The target is a protein from Lactobacillales with an HTH LytTR-type domain, a fold known for binding DNA.

Target sequence: MVRCRFEMDPQFSVAEPEVIVRADSKNIDIQDLIAYTEQYQNQLSSAKILPVKTNDQLIMLKAEAIILADIQQSTLLIYTVDGIFATSETLVHFAKRVDNINFIQISKHAYINLDHLLSLSDSFSGNMTATLSQNMKTDVSRKYVKSLMQHLGIK

The site spans several strands and their adjoining loops, offering both hydrophobic side chains and exposed backbone.

The starting design is a 68-residue minibinder: VAEQVEEWLREKGLPELIEAFRELDESGEPQYVQVGGYLISYNPKRRTLQVADKDKGEFYQVQFEKKQ

Computed backbone of the complex, before any changes:
């Protein structure tokens, strides 16, 4: 049973706390506990604010609100729970700024946020169809199906 | 405001999106509706219509004003 306590230490700010796991050895269970604790930083990355330059505005987008990003020609359409934002940022650059392991590529032109993935269904051509929050649907290209399944822990 | 949105869709040559707009206006929840190669969203609080043409990479955003 893991026991936790708080110790005040003025040398560590609340923005950069330290977590120490004490045990008699570093076995697989302790390694898993450390990895779980480090995933807390990934949750913070999901809550982060991303400035996005649209036509004449700079909007502050919450990373957790992103459902799908899809580039068509030179325009990146970012589909969110609050509507669509269009920007000229590249798909690769935008994905790097999101910096979240659950924001993954599903085709040459699109990334989805797995936090908004509701279901996957087979398509006739070997593609899959992803159903996302707010009735959004998109295709997962055949080349990306394997990596998506591996990320979800399916075969 | 609904009449203004429907008139805009007709003038833009997108009358096939009118039923989807009505669904969005009635629902009260933010959702996306896909009609052929178009994706449509409407926010009734902000009176903002968004239409993405996924095939051509075109995007329209229009805000409608209440009549006095």
């Amino acid at each position: 049973m893991v026991r936790c306590r708080f110790e005040m230490d003025p040398q560590f700010s609340v923005a950069e706390p330290e977590v120490i796991v004490r045990a008699d050895s570093k076995n697989i269970d302790i390694q898993d506990l450390i990895a779980y604790t480090e995933q807390y930083q990934n949750q913070l990355s999901s809550a982060k604010i991303l400035p996005v330059k649209t036509n004449d505005q700079l909007i502050m987008l919450k990373a957790e609100a992103i459902i799908l990003a899809d580039i068509q020609q030179s325009t990146l359409l970012i589909y969110t729970v609050d509507g669509i934002f269009a920007t000229s940022e590249t798909l690769v650059h935008f994905a790097k700024r999101v910096d979240n392991i659950n924001f993954i590529q599903i085709s040459k032109h699109a990334y989805i946020n797995l936090d908004h993935l509701l279901s996957l269904s087979d398509s006739f051509s070997g593609n899959m169809t992803a159903t996302l929050s707010q009735n959004m649907k998109t295709d997962v290209s055949r080349k990306y199906v394997k990596s998506l399944m591996q990320h979800l822990g399916i075969k | 405001v609904a009449e203004q949105v429907e008139e805009w869709l007709r003038e833009k040559g997108l009358p096939e999106l009118i039923e989807a707009f009505r669904e969005l206006d009635e629902s009260g929840e933010p959702q996306y509706v896909q009609v052929g190669g178009y994706l449509i969203s409407y926010n009734p609080k902000r009176r903002t219509l968004q239409v993405a043409d996924k095939d051509k990479g075109e995007f329209y955003q229009v805000q409608f004003e209440k009549k006095q």

All structures here are computed, and the outcomes reflect predicted interface quality, not measured affinity.

Trial 1 changes Y to Q at position 32 and K to L at position 56 of the binder, and scores far below the start. Y32, on the first strand, lay against target Y79, I84, Q134 and M136, hydrogen-bonded to the backbone of T80 and G83, and paired its own backbone with that of Q134. Binder K56 made a backbone hydrogen bond to target Q73. The variant cannot be placed reliably, so blaming the lost ring is an inference.

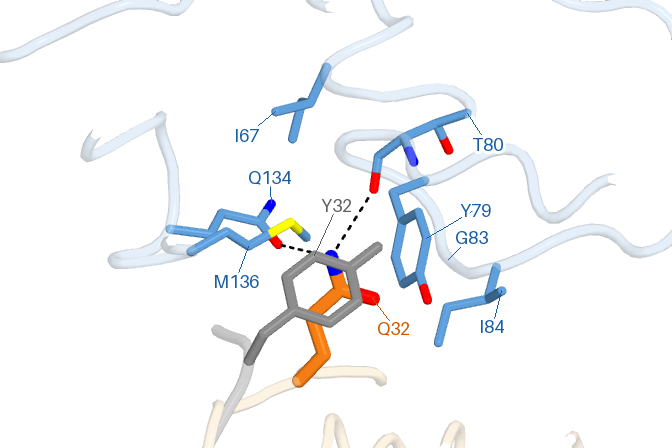
Y to Q at position 32, with the old side chain gray, the new one orange, and target residues including Y79, I84 and M136 blue. The close-ups each come from a single predicted structure, whose polar contacts are dashed; the text counts only contacts that most of the models share.

Trial 2 combines Q to T at position 31, Y to H at position 32 and Q to I at position 50. The calculation strongly disfavors it. Binder Q31 only grazed the target, but Q50 touched target I84 and hydrogen-bonded to its backbone, which an isoleucine side chain cannot do. Histidine also shrinks the ring at 32. No dependable pose emerges.

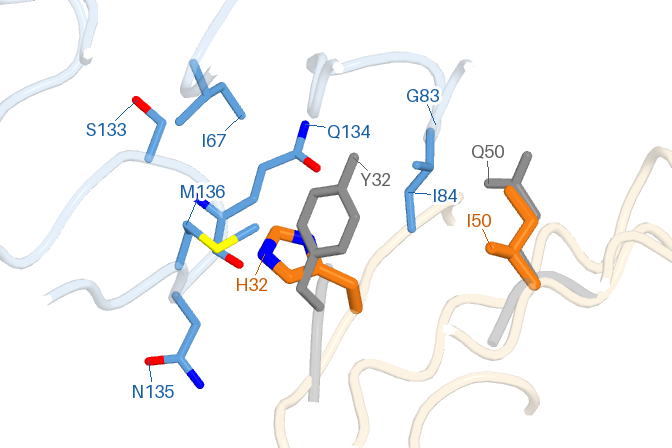
Y to H at position 32 and Q to I at position 50, overlaid on the earlier pose near target I84 and Q134.

Trial 3, Q to F at position 50 and F to W at position 59, comes out behind in the prediction. Binder F59 rested on target L77, I84 and A86. Two larger side chains may crowd that patch, though the docking is too uncertain to tell.

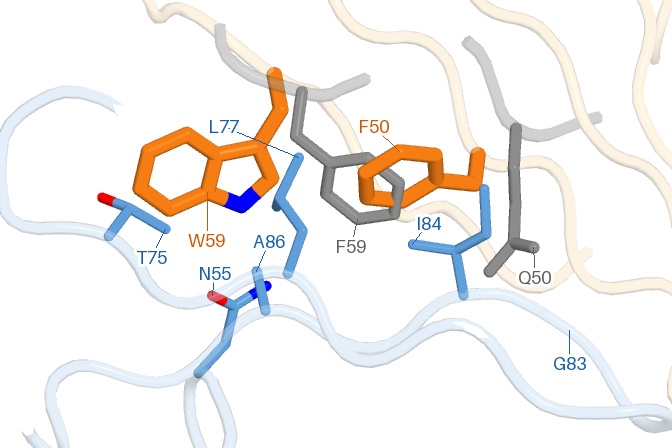
F to W at position 59 and Q to F at position 50, with target L77, I84 and A86.

Trial 4 makes P to V at position 30, L to M at position 39 and F to V at position 59, and is expected to be a much stronger binder. V30 meets target D82, whereas proline only skimmed V81 and Q134. M39 keeps leucine's partners, target Y79 and M136, while V59 largely withdraws from its patch. The binder's backbone loses a hydrogen bond to target Q72 and gains others to Q73 and T75, suggesting that it settles differently. All three substitutions carry forward.

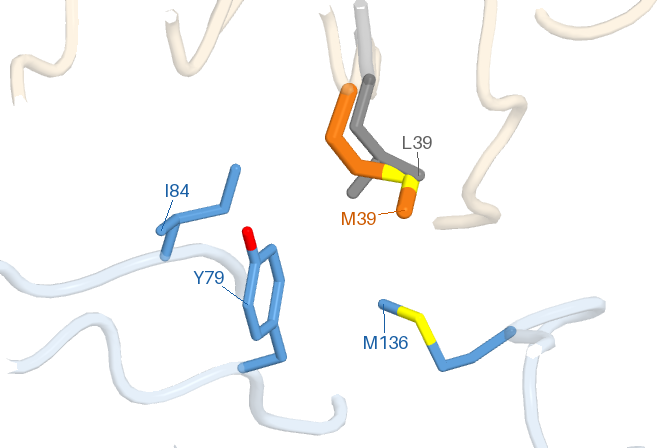
L to M at position 39, with target Y79, I84 and M136.

In trial 5, Y to S at position 32, Q to D at position 34 and K to H at position 54 score far below the best design so far. Binder Q34 and K54 were peripheral, making the loss of tyrosine's packing the likeliest cause, but the modelled placement is unreliable.

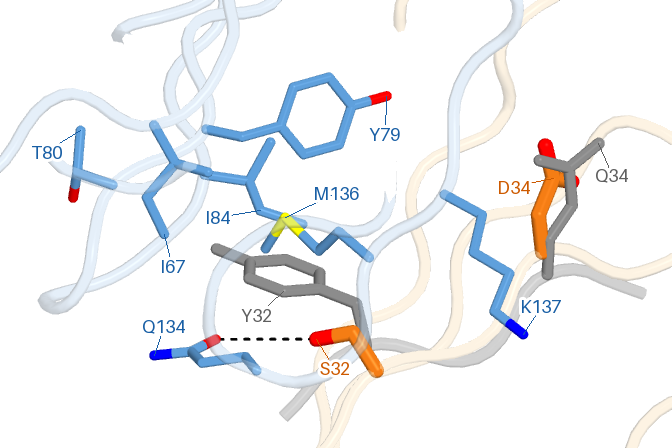
Y to S at position 32 and Q to D at position 34, with target Y79, I84 and K137.

Trial 6 takes E to A at position 26, M to L at position 39 and K to E at position 66, and is far inferior by the score. Leucine still touches target Y79 and M136, and neither other position has a lasting contact. Interactions with target G83 and T75 shift or disappear, but the contacts hardly explain so large a drop.

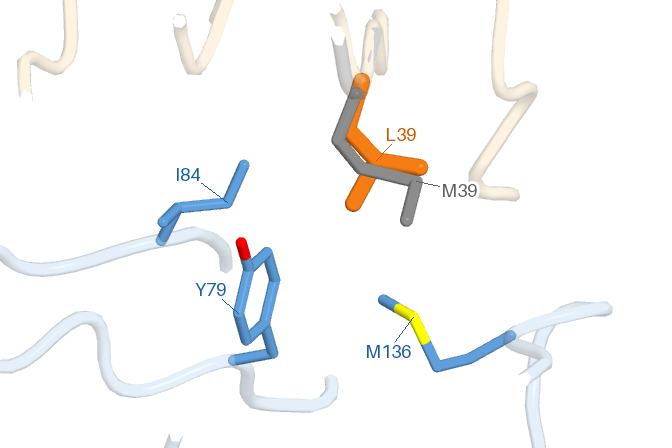
M to L at position 39, with target Y79, I84 and M136.

Trial 7, M to E at position 39 and S to N at position 41, is disfavored by the calculation. Binder position 41 stays marginal. E39 still lies against target Y79 and M136, largely nonpolar neighbours that probably suit a carboxylate poorly, and binder D55 loses its backbone hydrogen bond to target Q73.

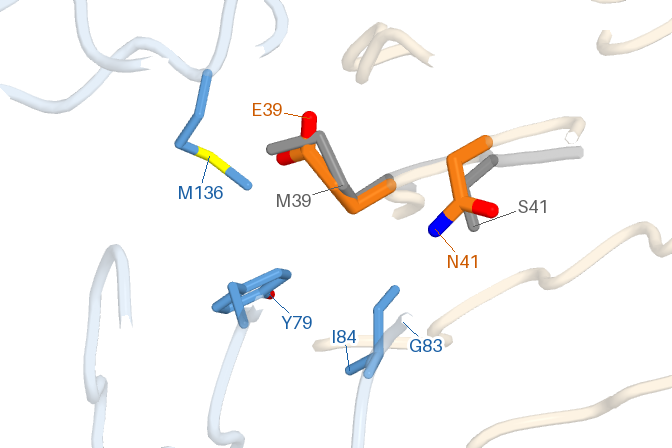
M to E at position 39 and S to N at position 41, with target Y79, I84 and M136.

Trial 8 brings Y to T at position 32, Q to D at position 34 and G to N at position 57, and falls far behind in the prediction. Threonine lacks tyrosine's reach, and asparagine may disturb the backbone through which G57 bonded to target T75. Without a trustworthy pose, both are conjecture.

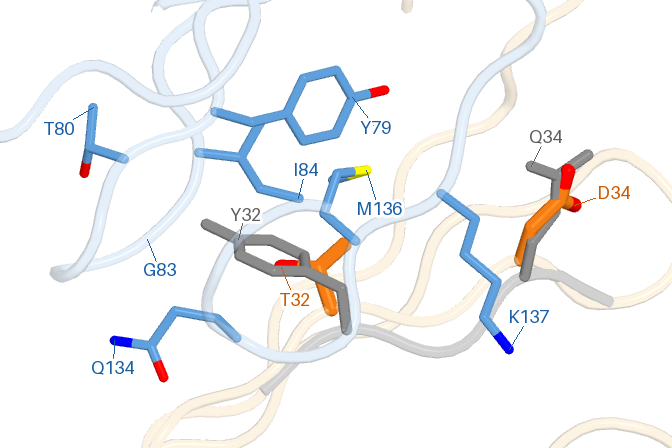
Y to T at position 32 and Q to D at position 34, overlaid on the earlier pose near target Y79 and K137.

Trial 9, V to H at position 30 and Q to A at position 31, scores above the best design so far. H30 trades packing on target D82 for hydrogen bonds to Q134 and the V81 backbone, while A31 retains contact with target Q134. Satisfying these polar loop groups plausibly helps. Both substitutions are kept.

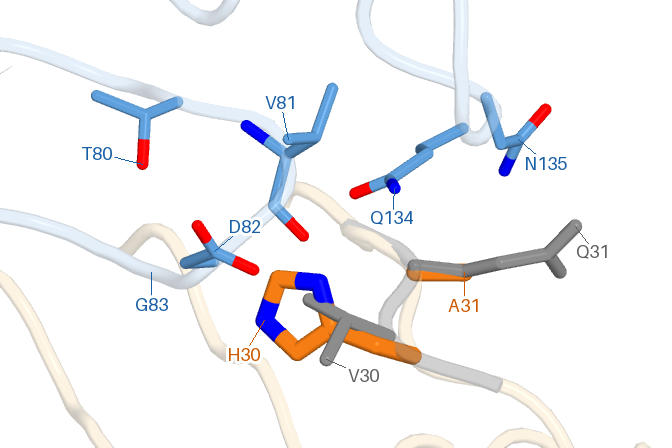
V to H at position 30 and Q to A at position 31, with target V81, D82 and Q134.

With A to N at position 31 and Y to F at position 32, trial 10 is expected to be a weaker binder. N31 still touches target Q134, and F32 preserves the ring's packing and the backbone pairing. The hydrogen bonds to target T80, G83 and N135 vanish. Losing the first two suggests that tyrosine's hydroxyl matters, although the substitution is not isolated.

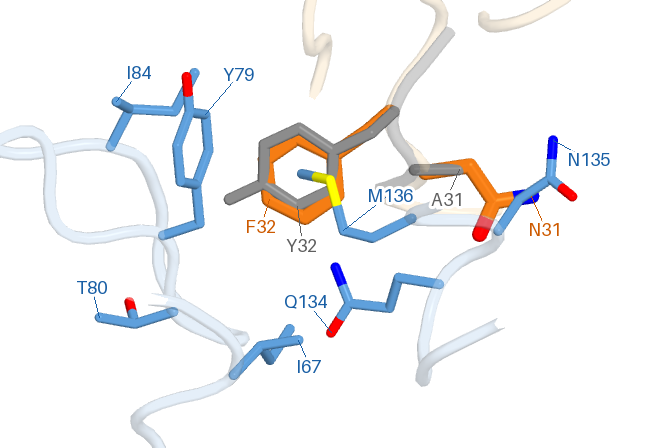
Y to F at position 32 and A to N at position 31, with target Y79, T80 and Q134.

Trial 11 pairs Y to H at position 32 with A to F at position 52 and is heavily disfavored by the calculation. Binder A52 sat at the fringe of target L77, Y79 and I84. Phenylalanine may not fit there, and histidine probably cannot span tyrosine's contacts, but no convincing complex is predicted.

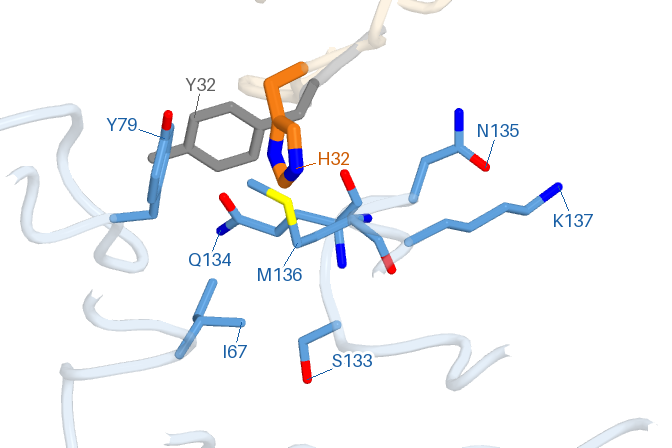
Y to H at position 32, overlaid on the earlier pose near target Y79, Q134 and M136.

Trial 12 makes H to V at position 30, Q to N at position 50 and V to F at position 59, ending far behind in the prediction. Valine cannot form histidine's side-chain hydrogen bonds, and the other substitutions alter two residues resting on target I84. The uncertain pose leaves the cause open.

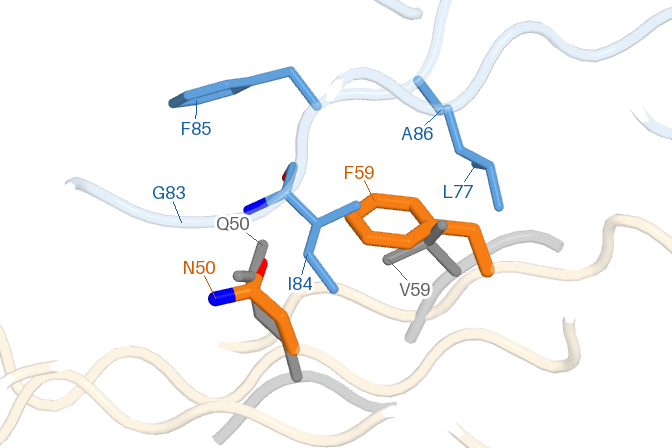
V to F at position 59 and Q to N at position 50, with target L77, I84 and A86.

Trial 13, A to Y at position 52 and D to Q at position 55, is inferior by the score. Y52 reaches target L77, but binder M39 loses target Y79 and binder V59 loses target I84, as though the ring props the surfaces apart. Position 55 also gives up its backbone hydrogen bond to target Q73.

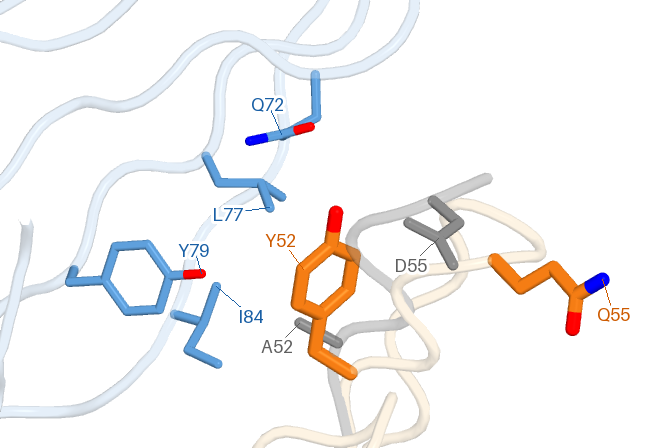
A to Y at position 52 and D to Q at position 55, with target L77, Y79 and I84.

In trial 14, A to Q at position 31 and M to L at position 39 score below the best design so far. Q31 still meets target Q134, and L39 target Y79 and M136, so the contacts offer no explanation. Together with trial 6, this hints that flexible methionine fits better than branched leucine.

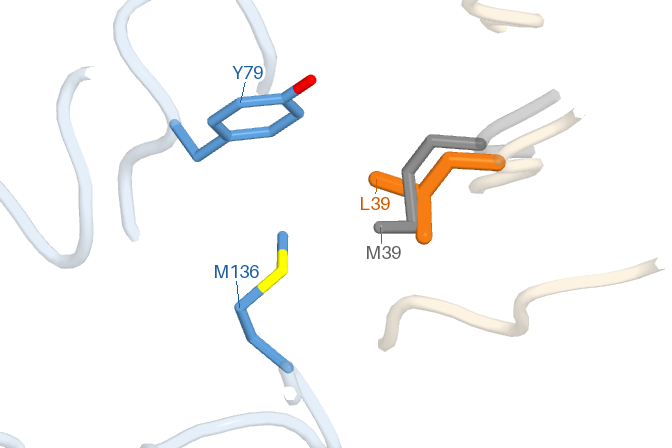
M to L at position 39, with target Y79 and M136.

Trial 15 combines A to Q at position 31, Y to L at position 32 and K to Y at position 54, and is much inferior by the score. Binder A31 touched target Q134, and K54 only brushed the surface. Removing tyrosine's ring and hydroxyl seems the main cost, though the new contacts cannot be determined.

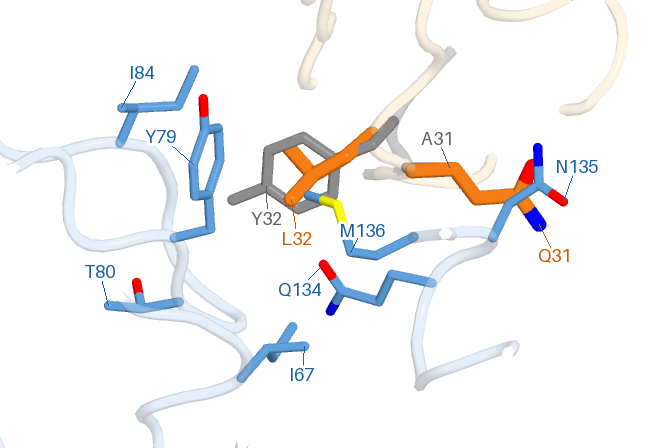
Y to L at position 32 and A to Q at position 31, overlaid on the earlier pose near target Y79 and Q134.

Trial 16 takes H to F at position 30, Y to L at position 32 and Q to Y at position 50. The calculation strongly disfavors it. All three original residues hydrogen-bonded to the target backbone between T80 and I84, and replacing them together may be why no reliable pose appears.

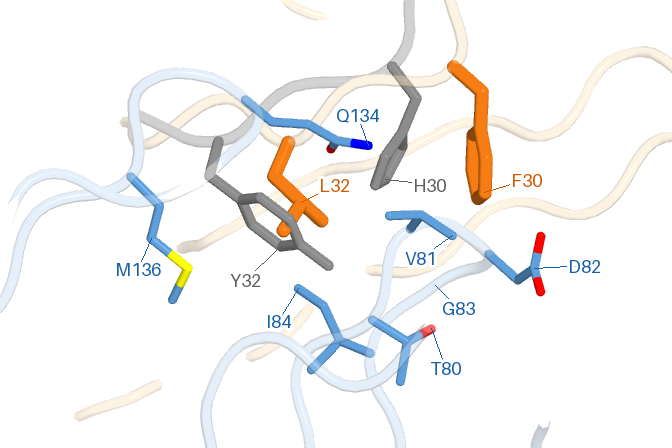
Y to L at position 32 and H to F at position 30, with target T80, V81 and Q134.

Trial 17 makes H to P at position 30, S to Q at position 41 and Q to S at position 50, and comes out ahead in the prediction. Q41, longer than the serine that grazed target I84, takes over histidine's hydrogen bonds to target V81 and Q134, while P30 rests against that glutamine. S50 keeps its predecessor's packing and hydrogen bond to the target I84 backbone. Binder R46 gains a salt bridge with target D82, and binder M39 and A52 close onto target I84, although Y32 loses its bond to target N135. The benefit may be collective, and all three substitutions stay.

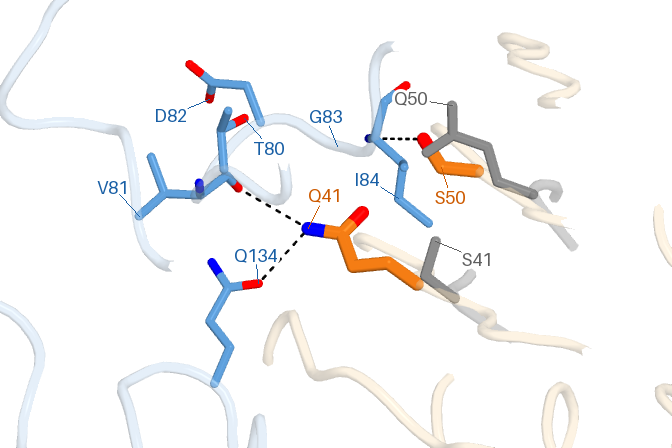
Q to S at position 50 and S to Q at position 41, with target V81, I84 and Q134.

Trial 18, K to R at position 45 and G to A at position 57, scores about level with the best design so far. Position 45 has no lasting contact either way, and A57 sits more firmly on target T75 than glycine did, without evident benefit. Neither is kept.

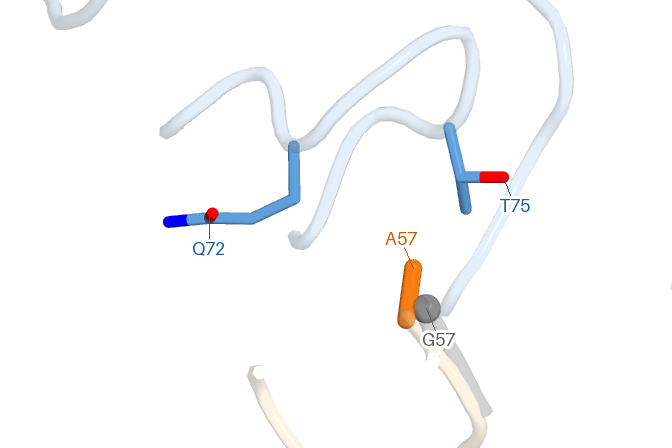
G to A at position 57, with target Q72 and T75.

The overall best, predicted to be a much stronger binder than the start, comes from trial 17: VAEQVEEWLREKGLPELIEAFRELDESGEPAYVQVGGYMIQYNPKRRTLSVADKDKGEVYQVQFEKKQ

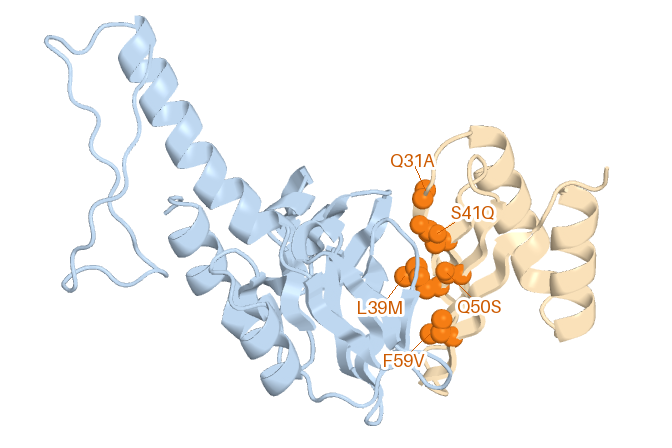
The final complex, with the target pale blue, the binder pale orange and side chains that differ from the start as orange spheres.

The predictions favor a binder that covers target Y79, I84 and M136 while hydrogen-bonding to the backbone from T80 to I84. Tyrosine at binder position 32 does both, and every variant replacing it falls behind, though always alongside other substitutions. Methionine appears preferable to leucine or glutamate at 39. Target V81 and Q134 suit a polar partner, supplied by binder H30 or Q41, and target D82 pairs with binder R46. At 50, serine or glutamine bonds to the target I84 backbone, as binder Q61 also does in the final design. Small side chains at 52 and 59, alanine and valine, complete the packing. The predictions argue against aromatic residues at 50, 52 or 59, since every variant introducing one is disfavored.